Target, phosphoribosylformylglycinamidine synthase subunit PurS: MYKVKVYVSLKESVLDPQGSAVQHALHSMTYNEVQDVRIGKYMELTIEKSDRDLDVLVKEMCEKLLANTVIEDYRYEVEEVVAQ

Starting antibody Fv, with heavy (H:) and light (L:) chains each numbered sequentially: VH: EVKLVESGGGLVKPGGSLKLSCAASGFTINSYYMSWIRQTPEKRLEWVATIYPVSGKTYYPDSVKGRFTISKDNARNTLYLQMSSLRSGDTALYYCTRLDIAEWSTDVWGQGTTVTVSS VL: DVLMTQTPLSLPVSLGDQASISCRSSQSLLYYDGNNYLEWYLQKPGQSPKLLIYKASNRFSGVPDRFSGSGSGTDFTLKISRVEAEDLGVYYCFQTLQLPLTFGSGTKLEIK

The predicted pose of the binder on its target:
């Protein structure tokens, strides 16, 4: 089994209306030291071992579904999970 | 009552420098995205620079990056655009704008200040 | 960069006509919150641009209800149900999501 952690964030060139709304709400609650808020996605995938190349598989899933590559960047980390 | 007033435009030779000012009233500029937008003689509108609320992070298109610097003085409630290495293509009417973050709308424009880059 | 293409470049009308202006973006302006981050402006001669529509379909405060915006993704339309003399000028679309922020080239609404 593989455990794949996928991190999705907005490209630096994309403004973040949701992050700005969260920042505004935090300031209205008096957390005025907050300088910036950026919102992203985190997913954990459990993937059965197969004869497919795992890196190719994960990249394909990210580019087709898990991230919107027009406005987002992604990275992932792979861990092989072994039974004890 | 919310108002933006640009000033500091003028005639400048290629390679010269000029600093534009935008005085804001009726709101605190540090709470908003503030931008400079220019209108060319051909009437095209072009984004020039943005400064983020609070953090003061700045962004520019490639056409002006390295030549223009957006800044603000929160105590004076004033936005600035420092322009250097000016070219004839920088000739335009320069507007100061505010983005309202609650509605995400560019709701306030100044009247503009004219910059002419000519020999 | 997001290219914004407006059509037509010039739109001659008679007063009382319906007018329709198109704006197309080279990339989707739809964000995960369901909003399309596109604005429409009218610039009358000698004036600064004035906001008409934000987030593709929301009329800005004080804008007459004869103005309406529609569309999603990459295709957007501004409609004026009955053109009045005060509506004459140049209309611009503007995307507010992706840097560099980009405008359409403008559509001049004028009397034929």
């Amino acid at each position: 089994m593989y455990k794949v952690k996928v991190y999705v964030s907005l490209k630096e060139s994309v403004l973040d209306p949701q992050g700005s709304a969260v920042q505004h709400a935090l300031h209205s609650m008096t957390y005025n030291e907050v300088q910036d808020v950026r919102i992203g996605k985190y997913m954990e995938l459990t993937i059965e071992k197969s004869d497919r190349d795992l890196d190719v598989l994960v990249k394909e899933m990210c580019e087709k579904l898990l991230a919107n590559t027009v406005i987002e960047d992604y990275r992932y980390e792979v861990e092989e999970v072994v039974a004890q | 009552e919310v108002k933006l007033v640009e000033s500091g435009g003028g005639l400048v030779k290629p390679g010269g420098s000029l600093k534009l000012s935008c005085a804001a009233s009726g709101f605190t500029i540090n709470s908003y995205y503030m931008s400079w937008i220019r209108q060319t003689p051909e009437k095209r509108l072009e984004w020039v620079a943005t400064i983020y609320p609070v953090s003061g992070k700045t962004y520019y298109p490639d056409s002006v990056k390295g030549r223009f610097t957006i800044s603000k003085d929160n105590a004076r409630n004033t936005l600035y655009l420092q322009m250097s290495s000016l070219r004839s293509g920088d000739t335009a009417l320069y507007y100061c704008t505010r983005l309202d973050i609650a509605e995400w709308s560019t709701d306030v424009w100044g009247q503009g200040t004219t910059v002419t880059v000519s020999s | 960069d997001v290219l914004m293409t407006q059509t037509p470049l010039s739109l001659p009308v008679s007063l009382g006509d319906q007018a329709s202006i198109s704006c197309r973006s080279s990339q989707s302006l739809l964000y995960y919150d369901g909003n399309n981050y596109l604005e429409w402006y009218l610039q009358k001669p000698g004036q600064s641009p004035k906001l008409l529509i934000y987030k593709a379909s929301n009329r800005f405060s004080g804008v007459p209800d004869r103005f309406s915006g529609s569309g999603s993704g990459t295709d957007f339309t501004l409609k004026i149900s009955r053109v009045e003399a005060e509506d004459l000028g140049v209309y611009y679309c503007f995307q507010t999501l992706q840097l560099p922020l980009t405008f359409g080239s403008g559509t001049k609404l004028e009397i034929k």

All structures here were computed rather than measured, and every statement about binding is a prediction from a modelled interface.

## Candidate 1

H:Y33D replaced a CDR-H1 tyrosine that hydrogen-bonded to target Ser20. The modelled interaction got weaker, and the starting design remained the baseline. No reliable pose emerged, so the cause was uncertain, though a charged carboxylate may be costly to bury here.

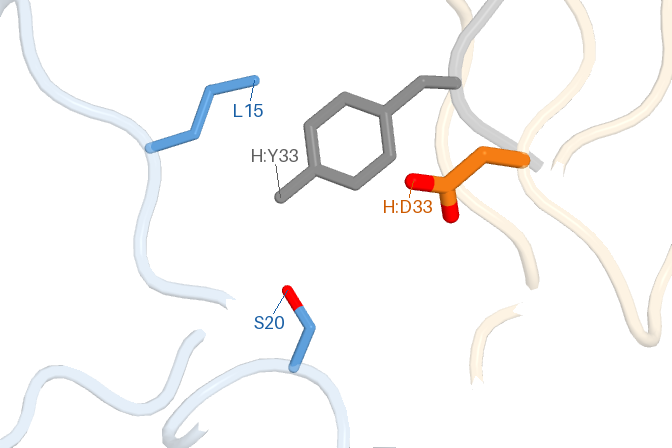
H:Y33D near target Leu15 and Ser20, with the old side chain gray, the new one orange and target residues blue. Here and below, any dashes link polar atoms that lie close in one sampled model; the text counts only contacts that most of the models share.

## Candidate 2

H:S55A removed a CDR-H2 hydroxyl from a residue that only grazed target Gln35. Predicted affinity was essentially unchanged, and the mutation was not kept. H:Ala55 packed against Gln35 while H:Val54 stopped doing so, apparently an even trade.

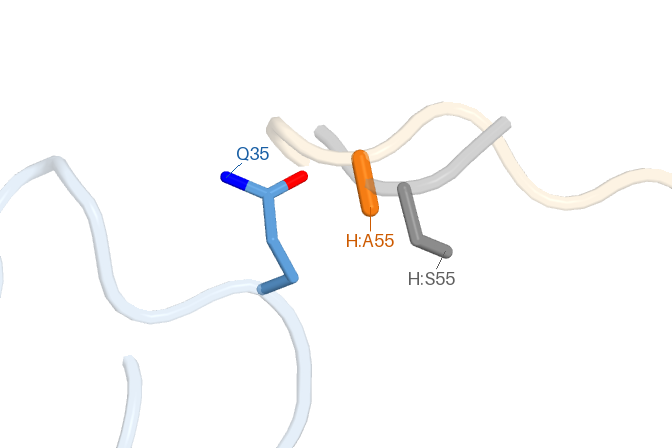
H:S55A beside target Gln35.

## Candidate 3

H:Y33R and H:I101R put arginines in place of the tyrosine bonded to target Ser20 and the CDR-H3 isoleucine resting on target His24. The pair was disfavored by the calculation and dropped. The model could not place the complex confidently. Two long cations may suit this largely uncharged helix face poorly, but neither could be blamed individually.

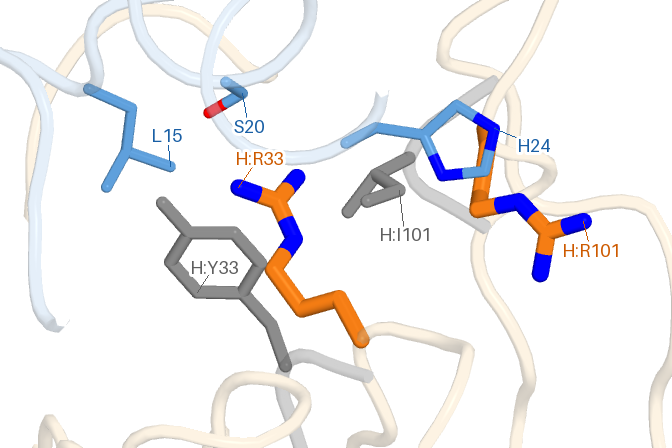
H:Y33R and H:I101R near target Leu15, Ser20 and His24.

## Candidate 4

H:Y33H changed the partner of target Ser20 again, while H:S55E altered the residue brushing target Gln35. The score hardly moved, so the baseline stood. H:His33 preserved the hydrogen bond, as a polar ring can, and H:Glu55 stayed peripheral. L:Leu101 gained contact with target Leu15, and H:Val54 lost Gln35.

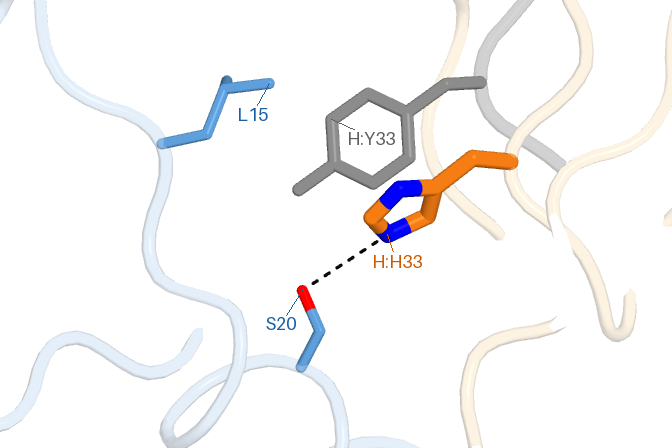
H:Y33H near target Leu15 and Ser20.

## Candidate 5

L:Y31I and L:Y32L replaced neighboring CDR-L1 tyrosines. The first had packed against target Leu10, Pro17 and Gln18 and hydrogen-bonded to Asp16; the second had lain against target Glu72 and bonded to it. The calculation was indifferent, and neither mutation was retained. L:Ile31 only skimmed target Pro17 and Ile71, while L:Leu32 met Lys41. The contacts did not explain why losing so much cost so little.

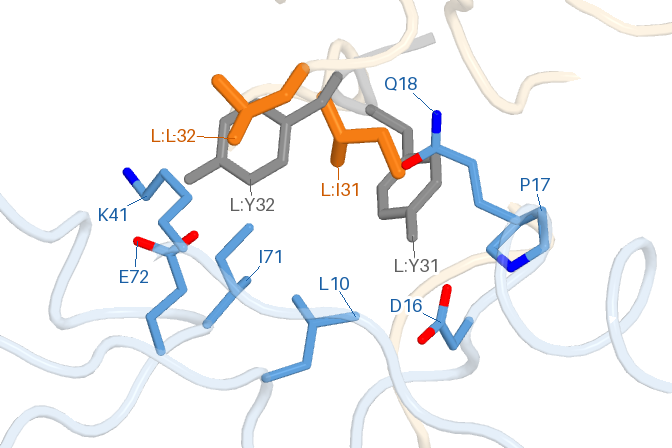
L:Y31I and L:Y32L among target Leu10, Asp16, Pro17, Gln18, Lys41 and Glu72.

## Candidate 6

H:Y33A removed the ring bonded to target Ser20, and L:Y31R replaced the one contacting target Leu10 and Asp16 through Gln18. Expected affinity stayed level, leaving the baseline in place. L:Arg31 kept Leu10 and formed a salt bridge with Asp16. H:Ala33 made no lasting contact, but H:Tyr52 switched from target Leu15 to a hydrogen bond with Ser20. H:Trp104 also reached Ser20 and H:Tyr59 covered Leu15, although H:Val54 lost target Gln35. Neighbors seemed able to compensate for the missing H:Tyr33.

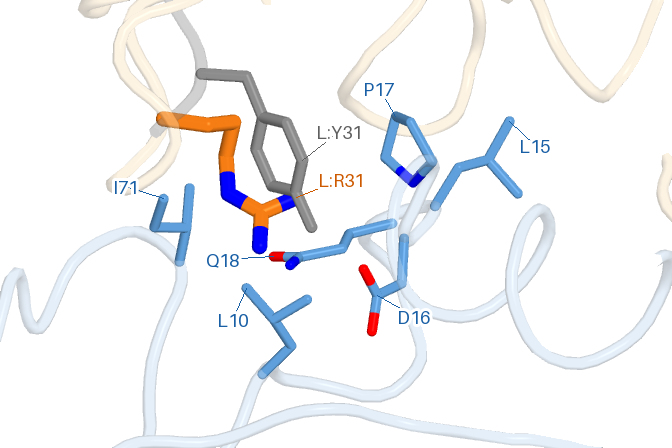
L:Y31R near target Leu10, Asp16, Pro17 and Gln18.

## Candidate 7

H:I101Y enlarged the residue resting on target His24, and L:T96V removed a hydroxyl from a CDR-L3 residue at the fringe of target Leu15. Together they were predicted to stabilize the complex, and this became the baseline. H:Tyr101 still packed on His24, L:Val96 remained marginal, and H:Tyr33 lost its bond to target Ser20. An aromatic ring may cover histidine better than isoleucine does, but the two mutations were not tested separately.

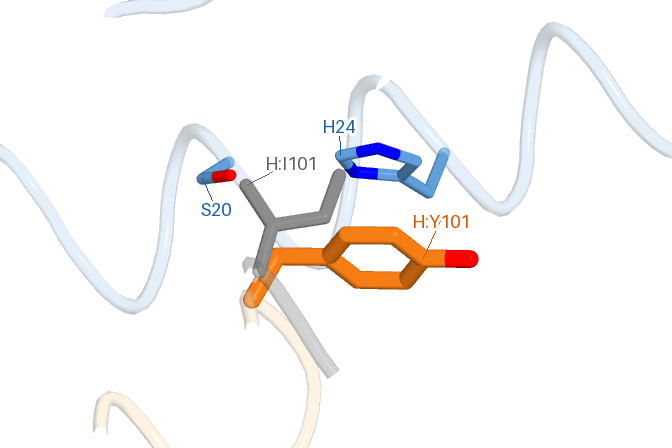
H:I101Y near target Ser20 and His24.

## Candidate 8

L:Y31K and L:Y37W changed two CDR-L1 tyrosines that both touched target Pro17, with L:Tyr31 also holding Leu10, Asp16 and Gln18. The modelled interaction became much weaker, and both were discarded. No dependable pose was found. Since isoleucine and arginine had been tolerated at L:31, crowding by the larger tryptophan was plausible, as was the cost of disturbing both rings at once.

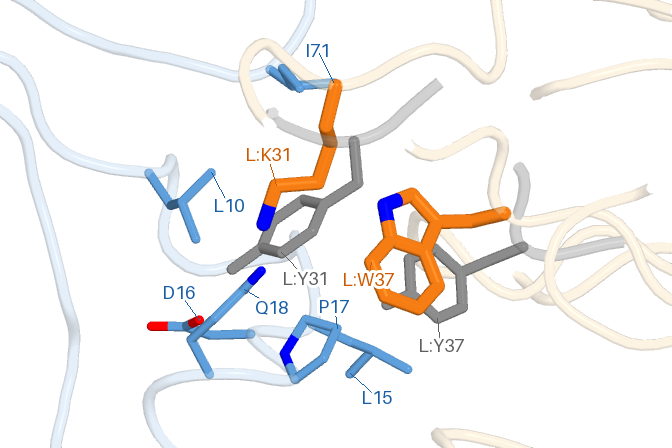
L:Y31K and L:Y37W around target Leu10, Asp16, Pro17 and Gln18.

## Candidate 9

H:Y52D replaced a CDR-H2 ring packed on target Leu15. L:L99M changed a CDR-L3 leucine that touched target Ser13 and Leu15 and shared a backbone hydrogen bond with Ser13. This candidate was inferior by the score and was set aside. L:Met99 reproduced the leucine's contacts, and H:Val54 picked up target Gln23, but H:Asp52 sat close to target Asp36. Charge repulsion and lost aromatic packing were the likelier causes.

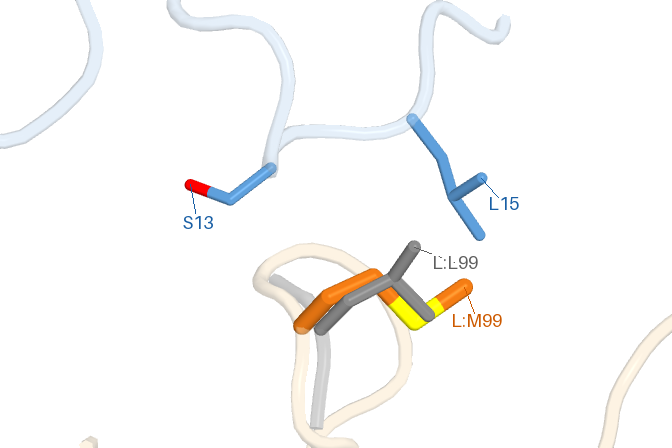
L:L99M beside target Ser13 and Leu15.

## Candidate 10

H:V54R replaced a valine that in this baseline touched target His27 and Gln35, while L:Q98N shortened a glutamine lying on target Ile71. No clear change in affinity was predicted, and the pair was not adopted. H:Arg54 held only His27, and L:Asn98 barely reached Ile71. L:Tyr32 lost target Leu10, but H:Lys57 regained a salt bridge with target Glu12 seen in the starting design, perhaps offsetting the thinner packing.

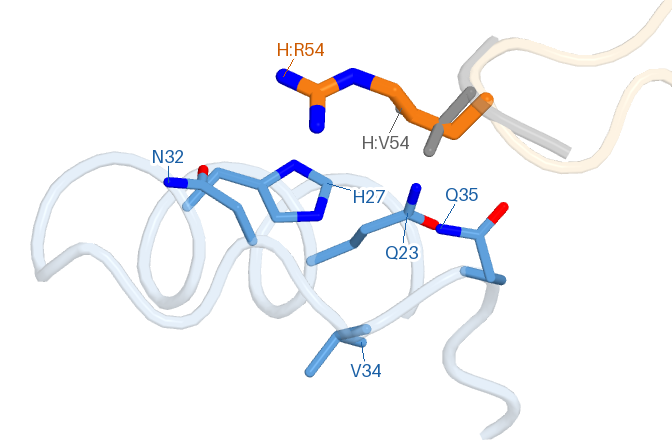
H:V54R near target Gln23, His27 and Gln35.

## Candidate 11

H:Y101P and L:V96L revisited the ring on target His24 and the valine at the edge of target Leu15. The combination was expected to reduce affinity, so the baseline was kept. H:Pro101 left His24 and only brushed target Pro17, Ser20 and Ala21, while L:Leu96 stayed marginal. L:Leu97 also lost Pro17. New contacts from H:Tyr33 and H:Trp104 to Ser20, and from L:Asp33 to target Gln18, did not compensate. Proline probably lacked the reach for His24 and may have constrained the loop.

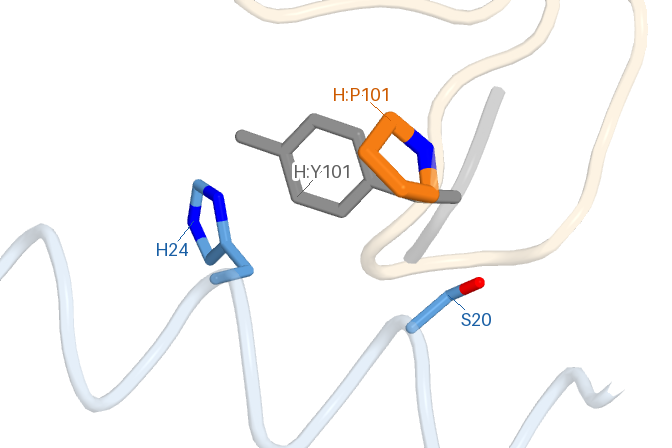
H:Y101P near target Ser20 and His24.

## Candidate 12

H:V54S made the residue on target His27 and Gln35 polar. L:Y32F removed the hydroxyl from a tyrosine that now packed on target Leu10 and bonded to the Ile39 backbone. The result was comparable by the score and was not carried forward. H:Ser54 kept Gln35 and hydrogen-bonded to target Gln23, L:Phe32 merely grazed target Glu72, and L:Asp33 met target Gln18. Gains and losses may have cancelled.

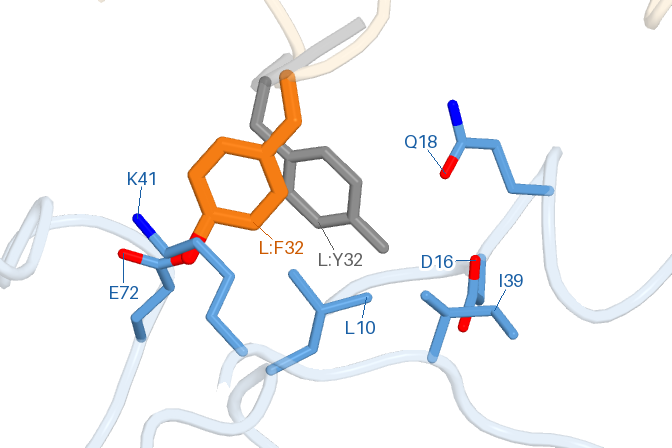
L:Y32F near target Leu10, Ile39 and Glu72.

## Candidate 13

H:V54D alone put a charge on the residue touching target His27 and Gln35. The modelled interaction held steady, and the valine stayed. H:Asp54 kept both contacts and added a hydrogen bond to target Gln23. H:Tyr59 bonded to target Glu12, while L:Tyr32 lost target Leu10. The position seemed permissive, perhaps because new hydrogen bonds there only replace ones to water.

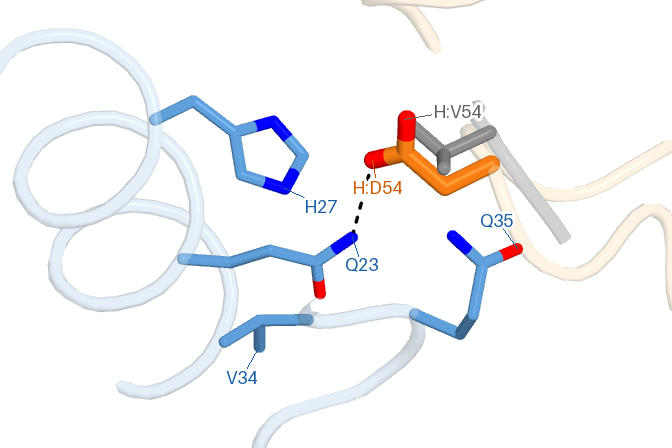
H:V54D near target Gln23, His27 and Gln35.

## Candidate 14

L:Y31N shrank the ring spanning target Leu10 and Asp16 through Gln18, and L:L99E made the residue on target Ser13 and Leu15 acidic. The calculation showed no real preference, so neither was kept. L:Asn31 made only glancing contacts and L:Leu97 lost target Pro17, but L:Tyr32 took over the bond to Asp16 and packed on it and target Ile39. L:Glu99 retained Leu15 and the backbone bond to Ser13, which probably explained its tolerance, since that bond needs no particular side chain.

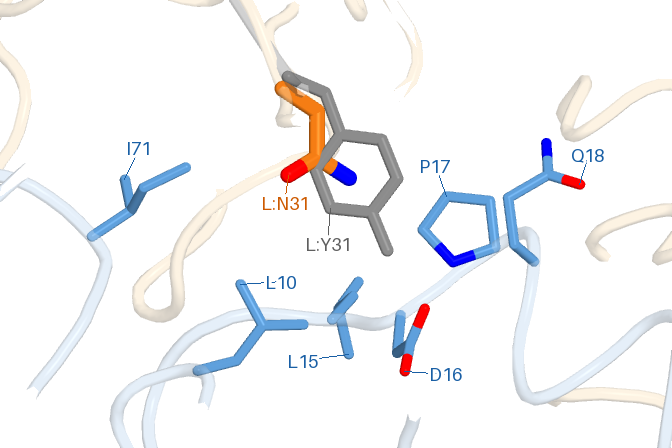
L:Y31N near target Leu10, Asp16, Pro17 and Ile71.

## Candidate 15

L:N35L and L:N36S changed two CDR-L1 asparagines with no persistent target contact. The pair was favored by the calculation and joined the baseline. Neither new residue engaged the target, but L:Tyr31 gained a hydrogen bond to the backbone of target Gln18 and L:Tyr32 packed on target Ile39, while H:Val54 lost target His27. The benefit was probably indirect, through loop shape, and could not be assigned to either mutation.

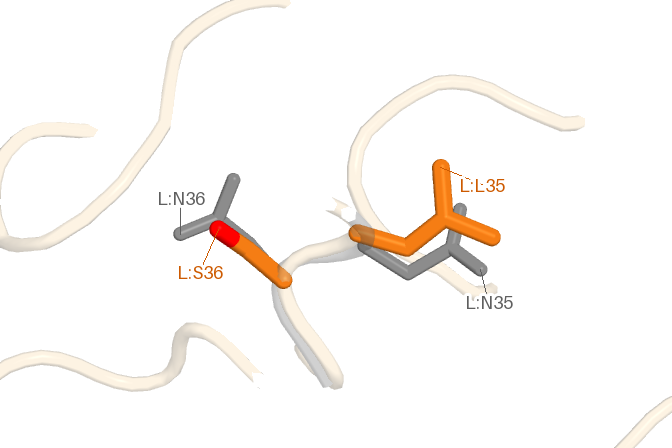
L:N35L and L:N36S, with no target residue close enough to draw.

## Candidate 16

L:Y32T replaced a tyrosine that by now packed on target Leu10, Ile39 and Glu72 and hydrogen-bonded to Glu72 and the Ile39 backbone. The mutation was expected to enhance affinity and was kept. L:Thr32 exchanged all those contacts for a hydrogen bond to target Gln18. The tyrosine's partners had shifted between models, suggesting an unsettled fit. A short hydroxyl side chain may sit more comfortably here, offering a bond that leucine and phenylalanine could not.

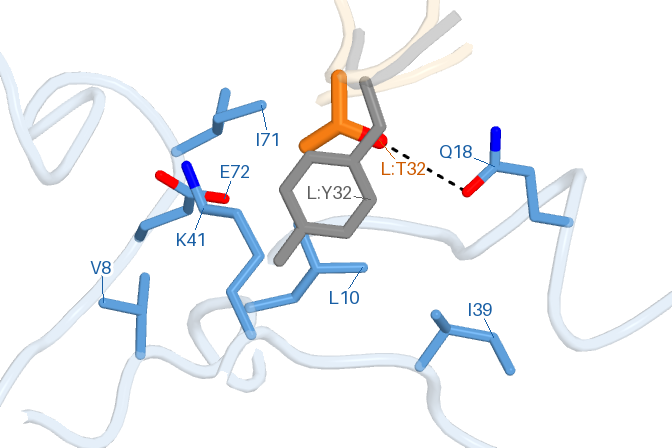
L:Y32T near target Leu10, Gln18, Ile39 and Glu72.

## The resulting design

Candidate 16 was the best overall, carrying H:I101Y, L:Y32T, L:N35L, L:N36S and L:T96V. It was far superior to the starting design by the score, although its modelled interface was only moderately confident.

Final sequence: VH: EVKLVESGGGLVKPGGSLKLSCAASGFTINSYYMSWIRQTPEKRLEWVATIYPVSGKTYYPDSVKGRFTISKDNARNTLYLQMSSLRSGDTALYYCTRLDYAEWSTDVWGQGTTVTVSS VL: DVLMTQTPLSLPVSLGDQASISCRSSQSLLYTDGLSYLEWYLQKPGQSPKLLIYKASNRFSGVPDRFSGSGSGTDFTLKISRVEAEDLGVYYCFQVLQLPLTFGSGTKLEIK

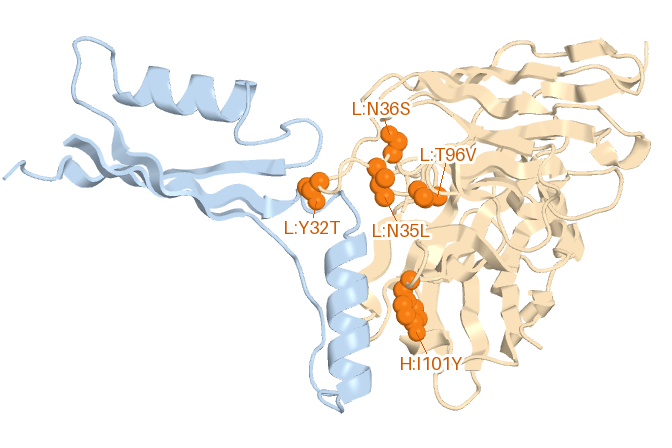
The final complex, with the target pale blue, the binder pale orange and side chains that differ from the start as orange spheres.

## What the predictions favored

The interface centered on target Ser13 through Gln18. The predictions favored aromatic and aliphatic cover for Leu15 and Pro17, supplied by H:Tyr52, H:Trp104, L:Tyr31, L:Tyr37, L:Leu97 and L:Leu99. Backbone hydrogen bonds joined L:Leu97 to Leu15 and L:Leu99 to Ser13.

Around this core, the preferred design placed a ring at H:101 against target His24, which also bonded to the H:Ser31 backbone. It had a small hydroxyl side chain at L:32 for target Gln18, a hydrogen-bond donor at L:31 for Asp16, and a cation at H:57 for Glu12. Residues without direct contact, at L:35 and L:36, also appeared to matter. H:54, H:55 and L:99 tolerated varied side chains, as did L:31 in most combinations.

The calculation disfavored aspartate at H:33. In paired mutations, it also argued against an acid at H:52 near target Asp36, proline at H:101, arginines at both H:33 and H:101, and most strongly lysine at L:31 with tryptophan at L:37, beside target Pro17.